The site on this target, mosquito (Culicidae) NADH dehydrogenase [ubiquinone] 1 alpha subcomplex subunit 2, poses a mixed chemical problem. A helical face lies beside a strand, and nonpolar side chains sit among charges of both signs, so a binder has to cover the greasy parts without stranding the polar ones. All structures and binding outcomes here come from computation, with nothing measured in the lab.

Target: MRLSLLRAARLSPALKELRVHLCQTGEESKGVREFVSSQYAALKRDNPKLPILIRECSGVQPRLWARYEMGKEKSVSLTNAAAADVAKHIAQLGQ

Starting nanobody: QVQLVESGGGVVQPGRSLRLSCAASGSVSKIISMGWYRQAPGKQRELVASIRLRDGITNYADSVKGRFTISRDNSKNTMYLQMNSLKPEDTAVYYCYAIVIEKKIGGLYEYEVYWGQGTQVTVSS

In silico complex, binder last:
């Protein structure tokens, strides 16, 4: 079955915010940079009220944070993740 | 604000070529990435190609690699998609998009996305 990488497009309203940390040039952030350039647009289109905040820092290991009700948070490492893996993590965090 | 206008779509026979253009206007200096999505009838909108303006790095969907080339002309604020060896499965509405830096809150950005209205590409014999 061919699955579009955009299947994570409609995330649960329980998810209140996503934050993504990445390095502008580091190899460990290559996949998350590819996700931003190629898949962020569709994600934002399908979740227009969900804040998705990007922090670009030299030398940072890339990471994804999700914030929910009552200040609860989860995070997952994006180190060396492919762009498709980033999309899968977002879908899992937004279920 | 950024406005995007696509052009270059049309009806062509399999094996032929088309070149799509996406002209950007408005706050173009804040654009960090551009690209193309397409949507065939009854299907989800899918990535075709993207280009990062900061370093020129491109990405392509597997289904178009080797056939399509994304490029841009900074002097005209225009992005192009050269589509060679077109196949019936390339039939879709093609949308350009741009990602723009809009806000910074404590070292964080909320990127805005602008979409064009789309241009139809039909590949049929």
């Amino acid at each position: 079955m061919r699955l579009s990488l955009l299947r994570a497009a409609r995330l649960s309203p329980a998810l209140k915010e996503l934050r993504v940390h990445l390095c502008q040039t580091g190899e460990e952030s290559k996949g998350v940079r590819e996700f931003v350039s190629s898949q962020y647009a569709a994600l934002k289109r399908d979740n227009p009220k969900l804040p998705i905040l990007i922090r670009e820092c030299s030398g940072v290991q890339p990471r994804l944070w999700a914030r929910y009700e009552m200040g609860k948070e989860k995070s997952v490492s994006l180190t060396n993740a492919a762009a498709a893996d980033v999309a899968k993590h977002i879908a899992q965090l937004g279920q | 604000q950024v406005q995007l206008v696509e052009s270059g779509g049309g009806v062509v026979q399999p094996g032929r070529s088309l070149r799509l253009s996406c002209a950007a206007s408005g706050s173009v200096s804040k654009i960090i990435s551009m690209g193309w999505y397409r949507q065939a009838p009854g299907k989800q909108r899918e990535l075709v190609a993207s280009i990062r303006l900061r370093d020129g790095i491109t990405n392509y969907a597997d289904s178009v690699k080797g056939r399509f080339t994304i490029s841009r002309d900074n002097s005209k604020n225009t992005m192009y998609l050269q589509m060679n060896s077109l196949k019936p499965e390339d039939t879709a509405v093609y949308y350009c998009y741009a990602i723009v830096i809009e806000k910074k809150i404590g070292g964080l950005y909320e990127y805005e996305v602008y979409w064009g209205q789309g241009t139809q590409v039909t590949v049929s014999s």

Numbering is sequential along each chain, with no antibody scheme applied. Initially, the nanobody's framework, CDR1 and CDR2 mostly meet the helical face, while CDR3 also reaches the strand at target L53 to E56. Each mutant is built on and compared with the working design, the best one so far.

## Mutant 1: K104Q/G107D

With K104Q/G107D in CDR3, the binder likely ranks above the starting design. G107 only grazes target I54, whereas D107 forms a salt bridge with target R55 and a backbone hydrogen bond with target E56. Position 104 has no steady contact either way, so the aspartate is the more plausible contributor, although binder E110 loses its salt bridge to target K44. Both changes are kept.

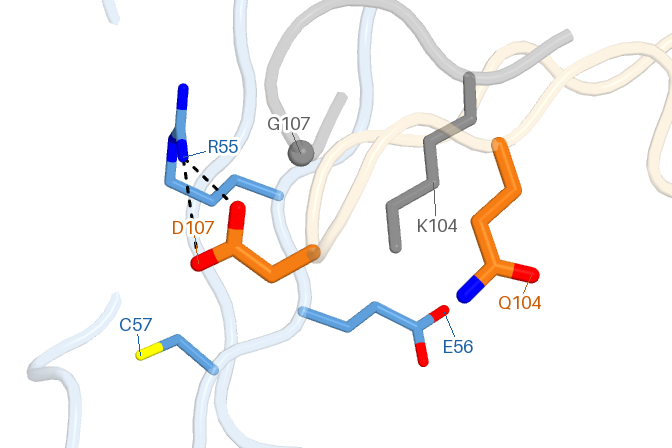
G107D and K104Q with target R55, E56 and C57, showing old side chains in gray, new ones in orange and target residues in blue. Each close-up shows one of several predicted models, with close polar atoms joined by dashes; the text counts only contacts that most of the models share.

## Mutant 2: Y97F/Y111V

Versus the working design, Y97F/Y111V is probably a far weaker binder. At the base of CDR3, F97 still touches target A41 but lacks the hydroxyl that bonds to the backbone of target S37. Further along, Y111 lies against target V36, Y40 and I54 and hydrogen-bonds to E56; the shorter valine loses V36 and E56. Either change could be responsible, and neither is kept.

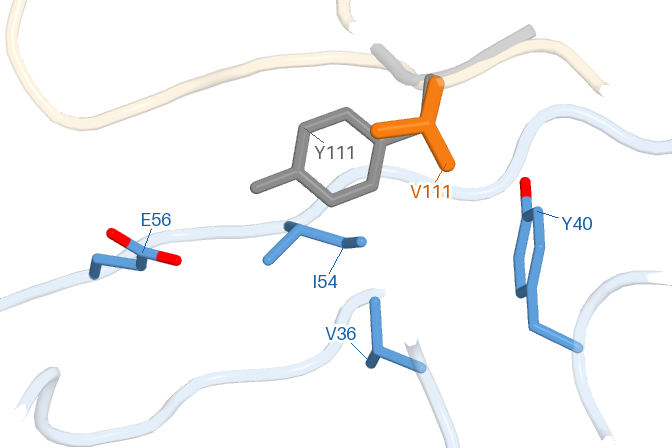
Y111V with target V36, Y40, I54 and E56.

## Mutant 3: L108M/Y109R

Taken as a pair, L108M/Y109R appears to favor binding in the prediction. M108 extends the leucine's contact with target R55 to C57, and R109 gains a salt bridge with target E56 and a hydrogen bond to Q24.

The backbone pairing also moves: position 109 now bonds to target E56, and binder Y111 takes over its former partner, I54. Binder E110 replaces D107 in the salt bridge with target R55. This register matches opposite charges along the strand, which may explain the gain. Both changes join the working design.

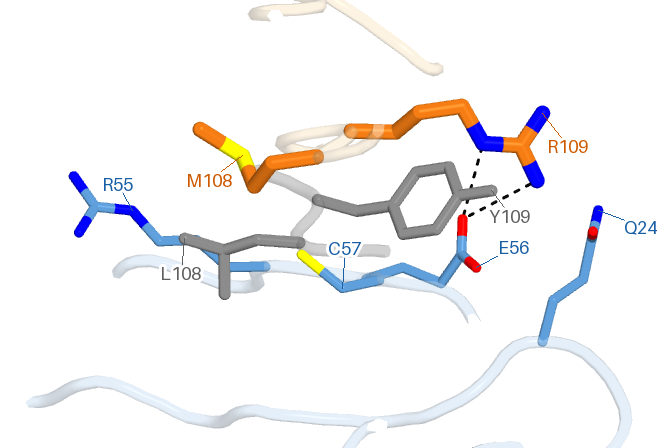
Y109R and L108M with target Q24, R55, E56 and C57, the old binder overlaid on the new pose.

## Mutant 4: Y97R/Y111A

Binding under Y97R/Y111A is predicted to be severely impaired. R97 retains the hydrogen bond to target S37 but leaves A41. A111 touches target Y40 and gives up the tyrosine's contacts with V36, I54 and E56, including the backbone pairing. The pose shifts, plausibly because so much packing surface is gone, and the pair is dropped.

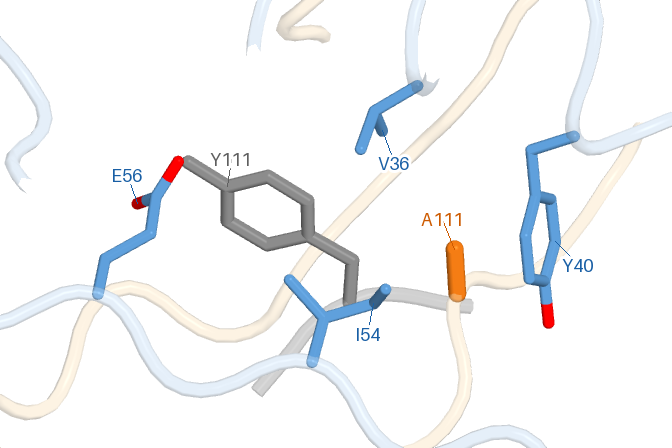
Y111A with target V36, Y40, I54 and E56.

## Mutant 5: N59Q/I99N

With N59Q/I99N, the binder likely ranks alongside the working design. In CDR2, the longer Q59 reaches hydrogen-bond partners at target E34, S37 and S38. In CDR3, N99 stays against target Y40 and adds a bond to the backbone of V36. The new bonds may only repay the cost of pulling polar groups out of water. The working design stays.

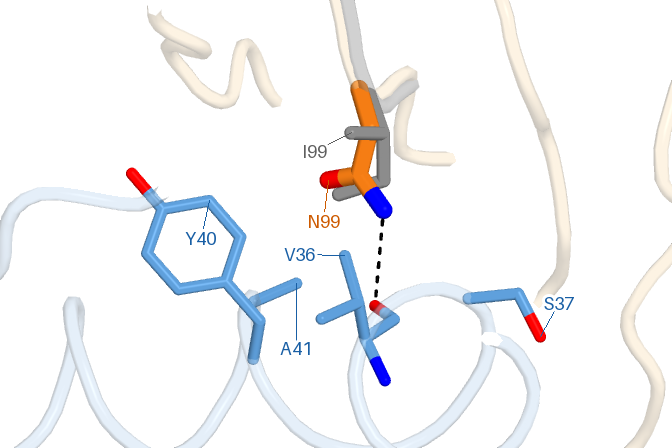
I99N with target V36, S37, Y40 and A41.

## Mutant 6: R54Y/Y111R

Versus the working design, R54Y/Y111R is probably much the weaker binder. It has no reliable modelled pose, so only the old contacts can be read. R54 in CDR2 hydrogen-bonds to target Q24, and Y111 covers target V36 and I54. A charge on that nonpolar patch is a reasonable suspect, though not an isolated one. The mutant is discarded.

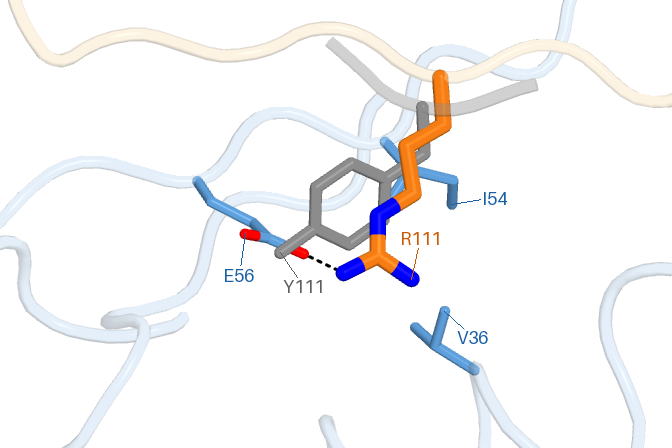
Y111R with target V36, I54 and E56.

## Mutant 7: S33A/R54P

Taken together, S33A/R54P appears to be binding-neutral in the model. A33 in CDR1 rests on target S37 as the serine does, while P54 loses the hydrogen bond to target Q24 and hardly reaches it. That bond seems dispensable, which puts more suspicion on Y111R in mutant 6. Neither change is adopted.

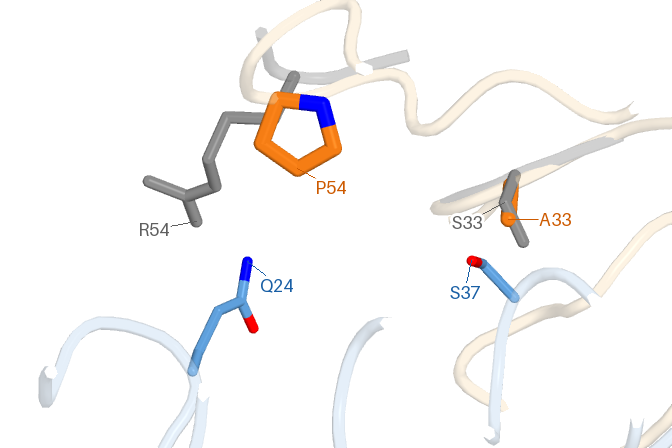
R54P and S33A with target Q24 and S37.

## Mutant 8: S33A/Y97F

Binding under S33A/Y97F is expected to be preserved. A33 again touches target S37, and F97 keeps the ring on target A41 while losing the hydrogen bond to S37. The hydroxyl therefore looks optional, pointing to Y111V as the main problem in mutant 2, although that used an earlier background. The working design is unchanged.

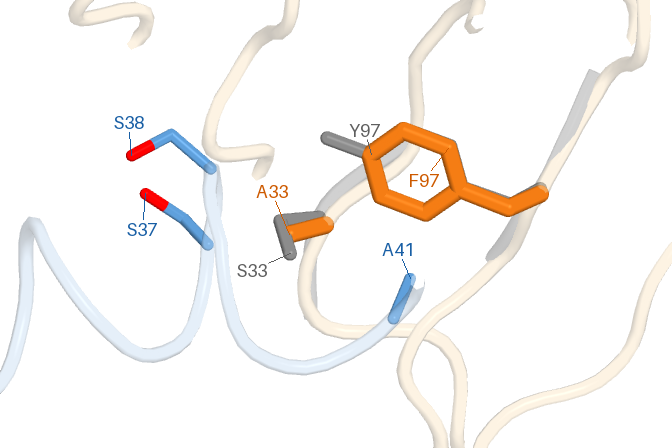
Y97F and S33A with target S37, S38 and A41.

## Mutant 9: E112Y/V113A

With E112Y/V113A, the binder likely ranks above the working design. Late in CDR3, E112 skims target Y40, and Y112 only skims Y40 and K44. A113 keeps the valine's contacts with target Y40 and A41 but no longer presses on K44. A smaller residue may seat more easily against the helix, but the contacts don't really explain the gain. Both changes are carried forward.

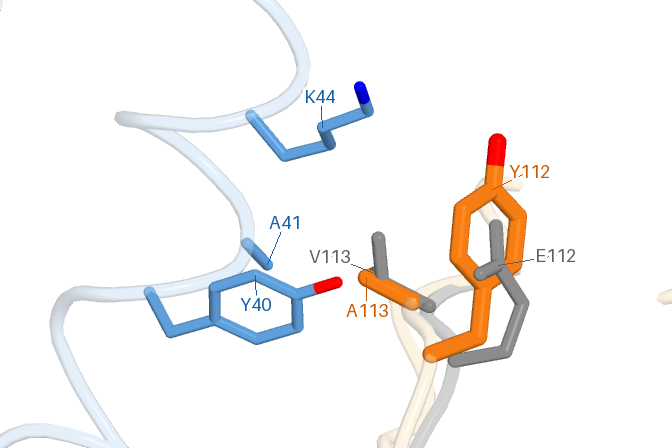
V113A and E112Y with target Y40, A41 and K44.

## Mutant 10: N59K/Y111S

Versus the working design, N59K/Y111S is probably the weaker binder. K59 turns a marginal contact with target E34 into a salt bridge. S111 retains its backbone bond and packing with target I54 but loses V36 and E56. The lost coverage plausibly outweighs the new charge pair, and the mutant is set aside.

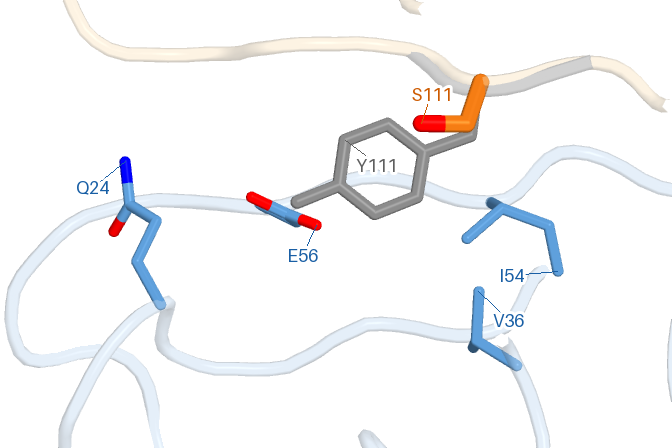
Y111S with target Q24, V36, I54 and E56.

## Mutant 11: E110D/Y111L

As a pair, E110D/Y111L appears to leave predicted binding unchanged. D110 keeps the salt bridge to target R55, with its packing moving to L53. L111 loses target V36 but holds I54, E56 and the backbone pairing. A sizeable aliphatic side chain apparently can stand in for the ring. With no gain, neither change is kept.

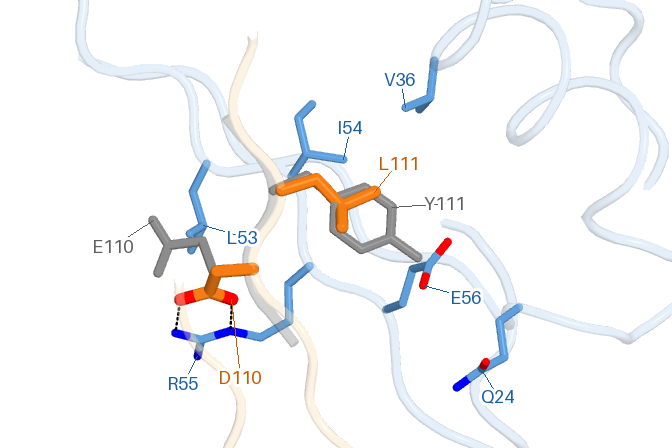
Y111L and E110D with target Q24, V36, L53, I54, R55 and E56.

## Mutant 12: S50D/I99F

Binding under S50D/I99F is predicted to be badly impaired, and no trustworthy pose emerges. In the working design, S50 in CDR2 sits just within reach of target S37 and S38, and I99 lies against target Y40. An unpaired carboxylate or an oversized ring could each disrupt this approach to the helix. Both are dropped.

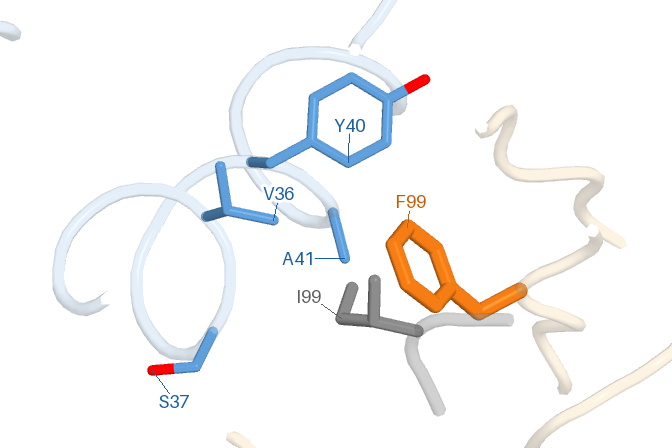
I99F with target V36, S37, Y40 and A41.

## Mutant 13: S33N/M108F

With S33N/M108F, the binder likely ranks level with the working design. N33 adds a hydrogen bond to target S37. F108 keeps the methionine's contacts with target R55 and C57 and spreads onto H21, E56 and V60. There is evidently room for a ring, but the broader contact brings no predicted benefit, so the working design stands.

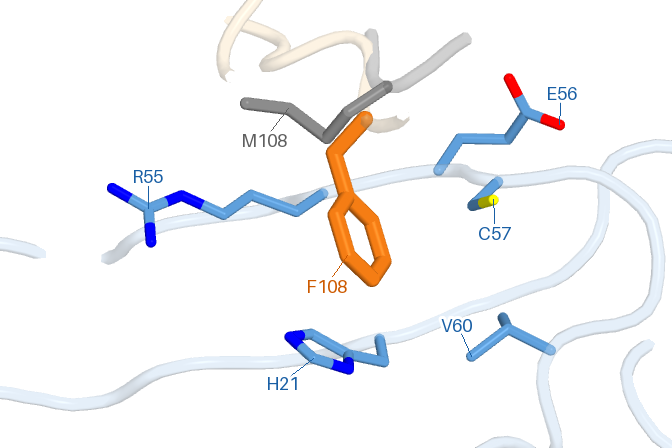
M108F with target H21, R55, E56, C57 and V60.

## Mutant 14: R109S/Y111W

Versus the working design, R109S/Y111W is probably far weaker. S109 loses the salt bridge to target E56, and its backbone bond returns to I54. W111 covers target V36, Y40, I54 and E56, but its backbone bonds to Y40 in place of I54. The pose shifts, and binder M108 and E110 lose packing on the strand. Either change might have undone the register from mutant 3, and neither is kept.

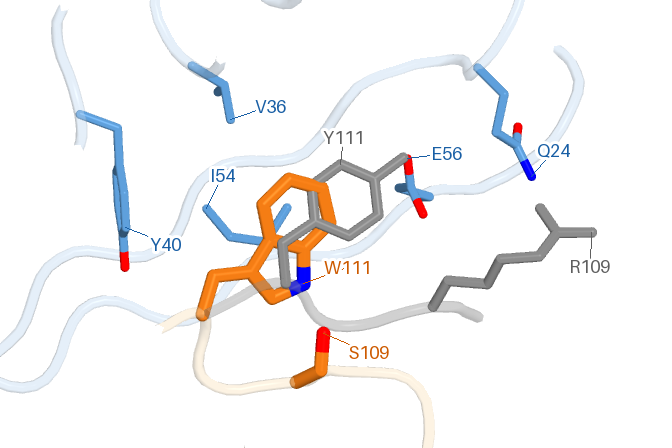
Y111W and R109S with target Q24, V36, Y40, I54 and E56.

## Mutant 15: Y112F/A113M

Taken together, Y112F/A113M appears to strongly disfavor binding, with the model finding no dependable pose. Y112 has only glancing contact with target Y40 and K44, so its hydroxyl seems a small loss. A113 sits directly on target Y40 and A41, where methionine may not fit. The pair is discarded.

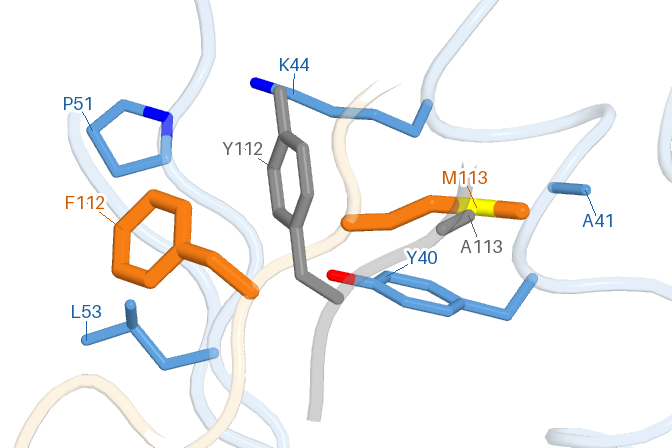
A113M and Y112F with target Y40, A41, K44, P51 and L53.

## Mutant 16: Y111L/Y112F

Binding under Y111L/Y112F is predicted to hold steady. L111 again gives up target V36 while retaining I54, E56 and the backbone bond, and F112 settles onto target K44. Since phenylalanine is tolerated here, A113M becomes the likely cause in mutant 15. The working design stays.

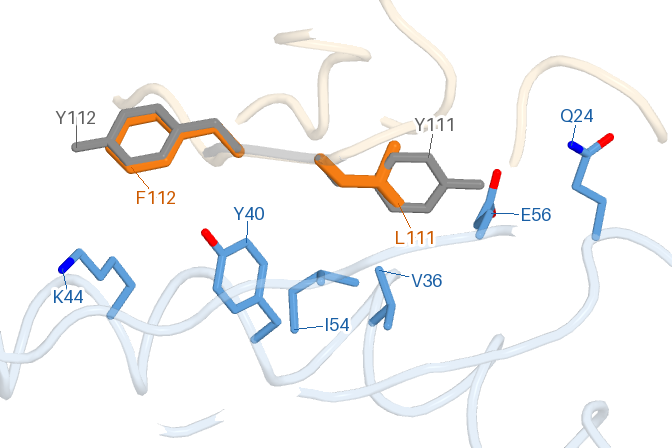
Y111L and Y112F with target Q24, V36, Y40, K44, I54 and E56.

## Mutant 17: S33K/R52I

With S33K/R52I, the binder likely ranks far below the working design. K33 trades packing on target S37 for a bond to its backbone. In CDR2, I52 removes a positive charge near target R33 but also loses S37 and finds no steady partner. Binder Y97 loses its bond to target S37, and Y111 leaves target V36. A disturbed fit on the helix may outweigh any relief of repulsion. Neither change is kept.

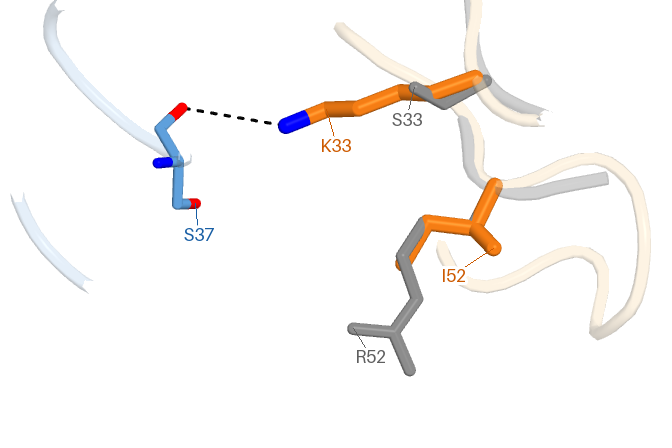
R52I and S33K with target S37, the old binder overlaid on the new pose.

## Mutant 18: I57Y/E110D

Versus the working design, I57Y/E110D is probably an equally good binder. I57 in CDR2 has no steady contact, and Y57 only brushes target E34. D110 again pairs with target R55 and rests on L53, suggesting that either acid serves. These changes are not adopted.

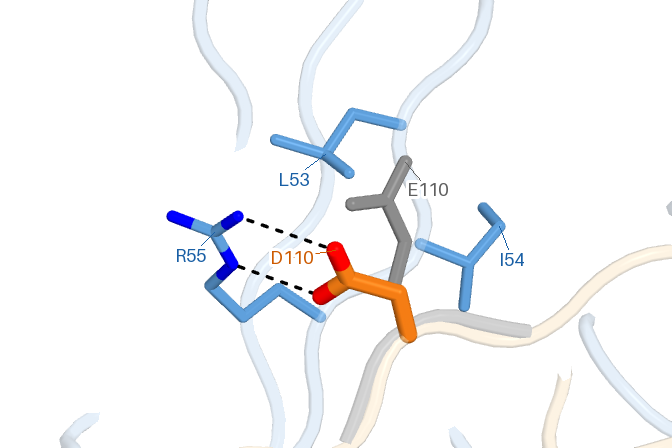
E110D with target L53, I54 and R55.

## What this target wants

The best design is mutant 9, carrying K104Q/G107D/L108M/Y109R/E112Y/V113A. It is predicted to bind far better than the start, with a confidently modelled interface.

Final sequence: QVQLVESGGGVVQPGRSLRLSCAASGSVSKIISMGWYRQAPGKQRELVASIRLRDGITNYADSVKGRFTISRDNSKNTMYLQMNSLKPEDTAVYYCYAIVIEKQIGDMREYYAYWGQGTQVTVSS

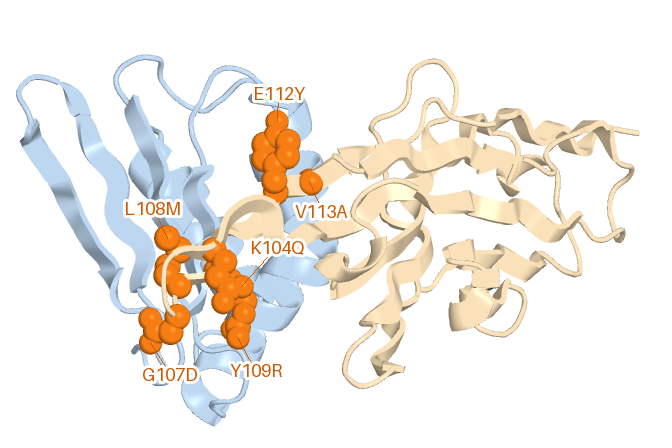
The final complex, with the target in pale blue, the binder in pale orange and side chains that differ from the start as orange spheres.

The predictions favor a CDR3 that pairs backbone to backbone with target I54 and E56 and matches the strand's charges: arginine at binder 109 for target E56, and either acid at 110 for target R55. Methionine or phenylalanine suits 108, over target R55 and C57. At 111 they favor tyrosine or leucine against target I54. Every mutant with a small residue, arginine or tryptophan there fares worse, though each carries a second change.

On the helix, they favor a small residue at binder 113 against target Y40 and A41, and an aromatic ring at 97 over A41. Binder 112 accepts either tyrosine or phenylalanine. Framework Y37, L47 and W115 also line this face but were never varied.

The things to avoid appear to be bulk at 113, lost coverage at 111 and a slip back to the earlier strand register, along with the combinations S50D/I99F and S33K/R52I. Extra hydrogen bonds to the helix bring no predicted gain in the mutants tried.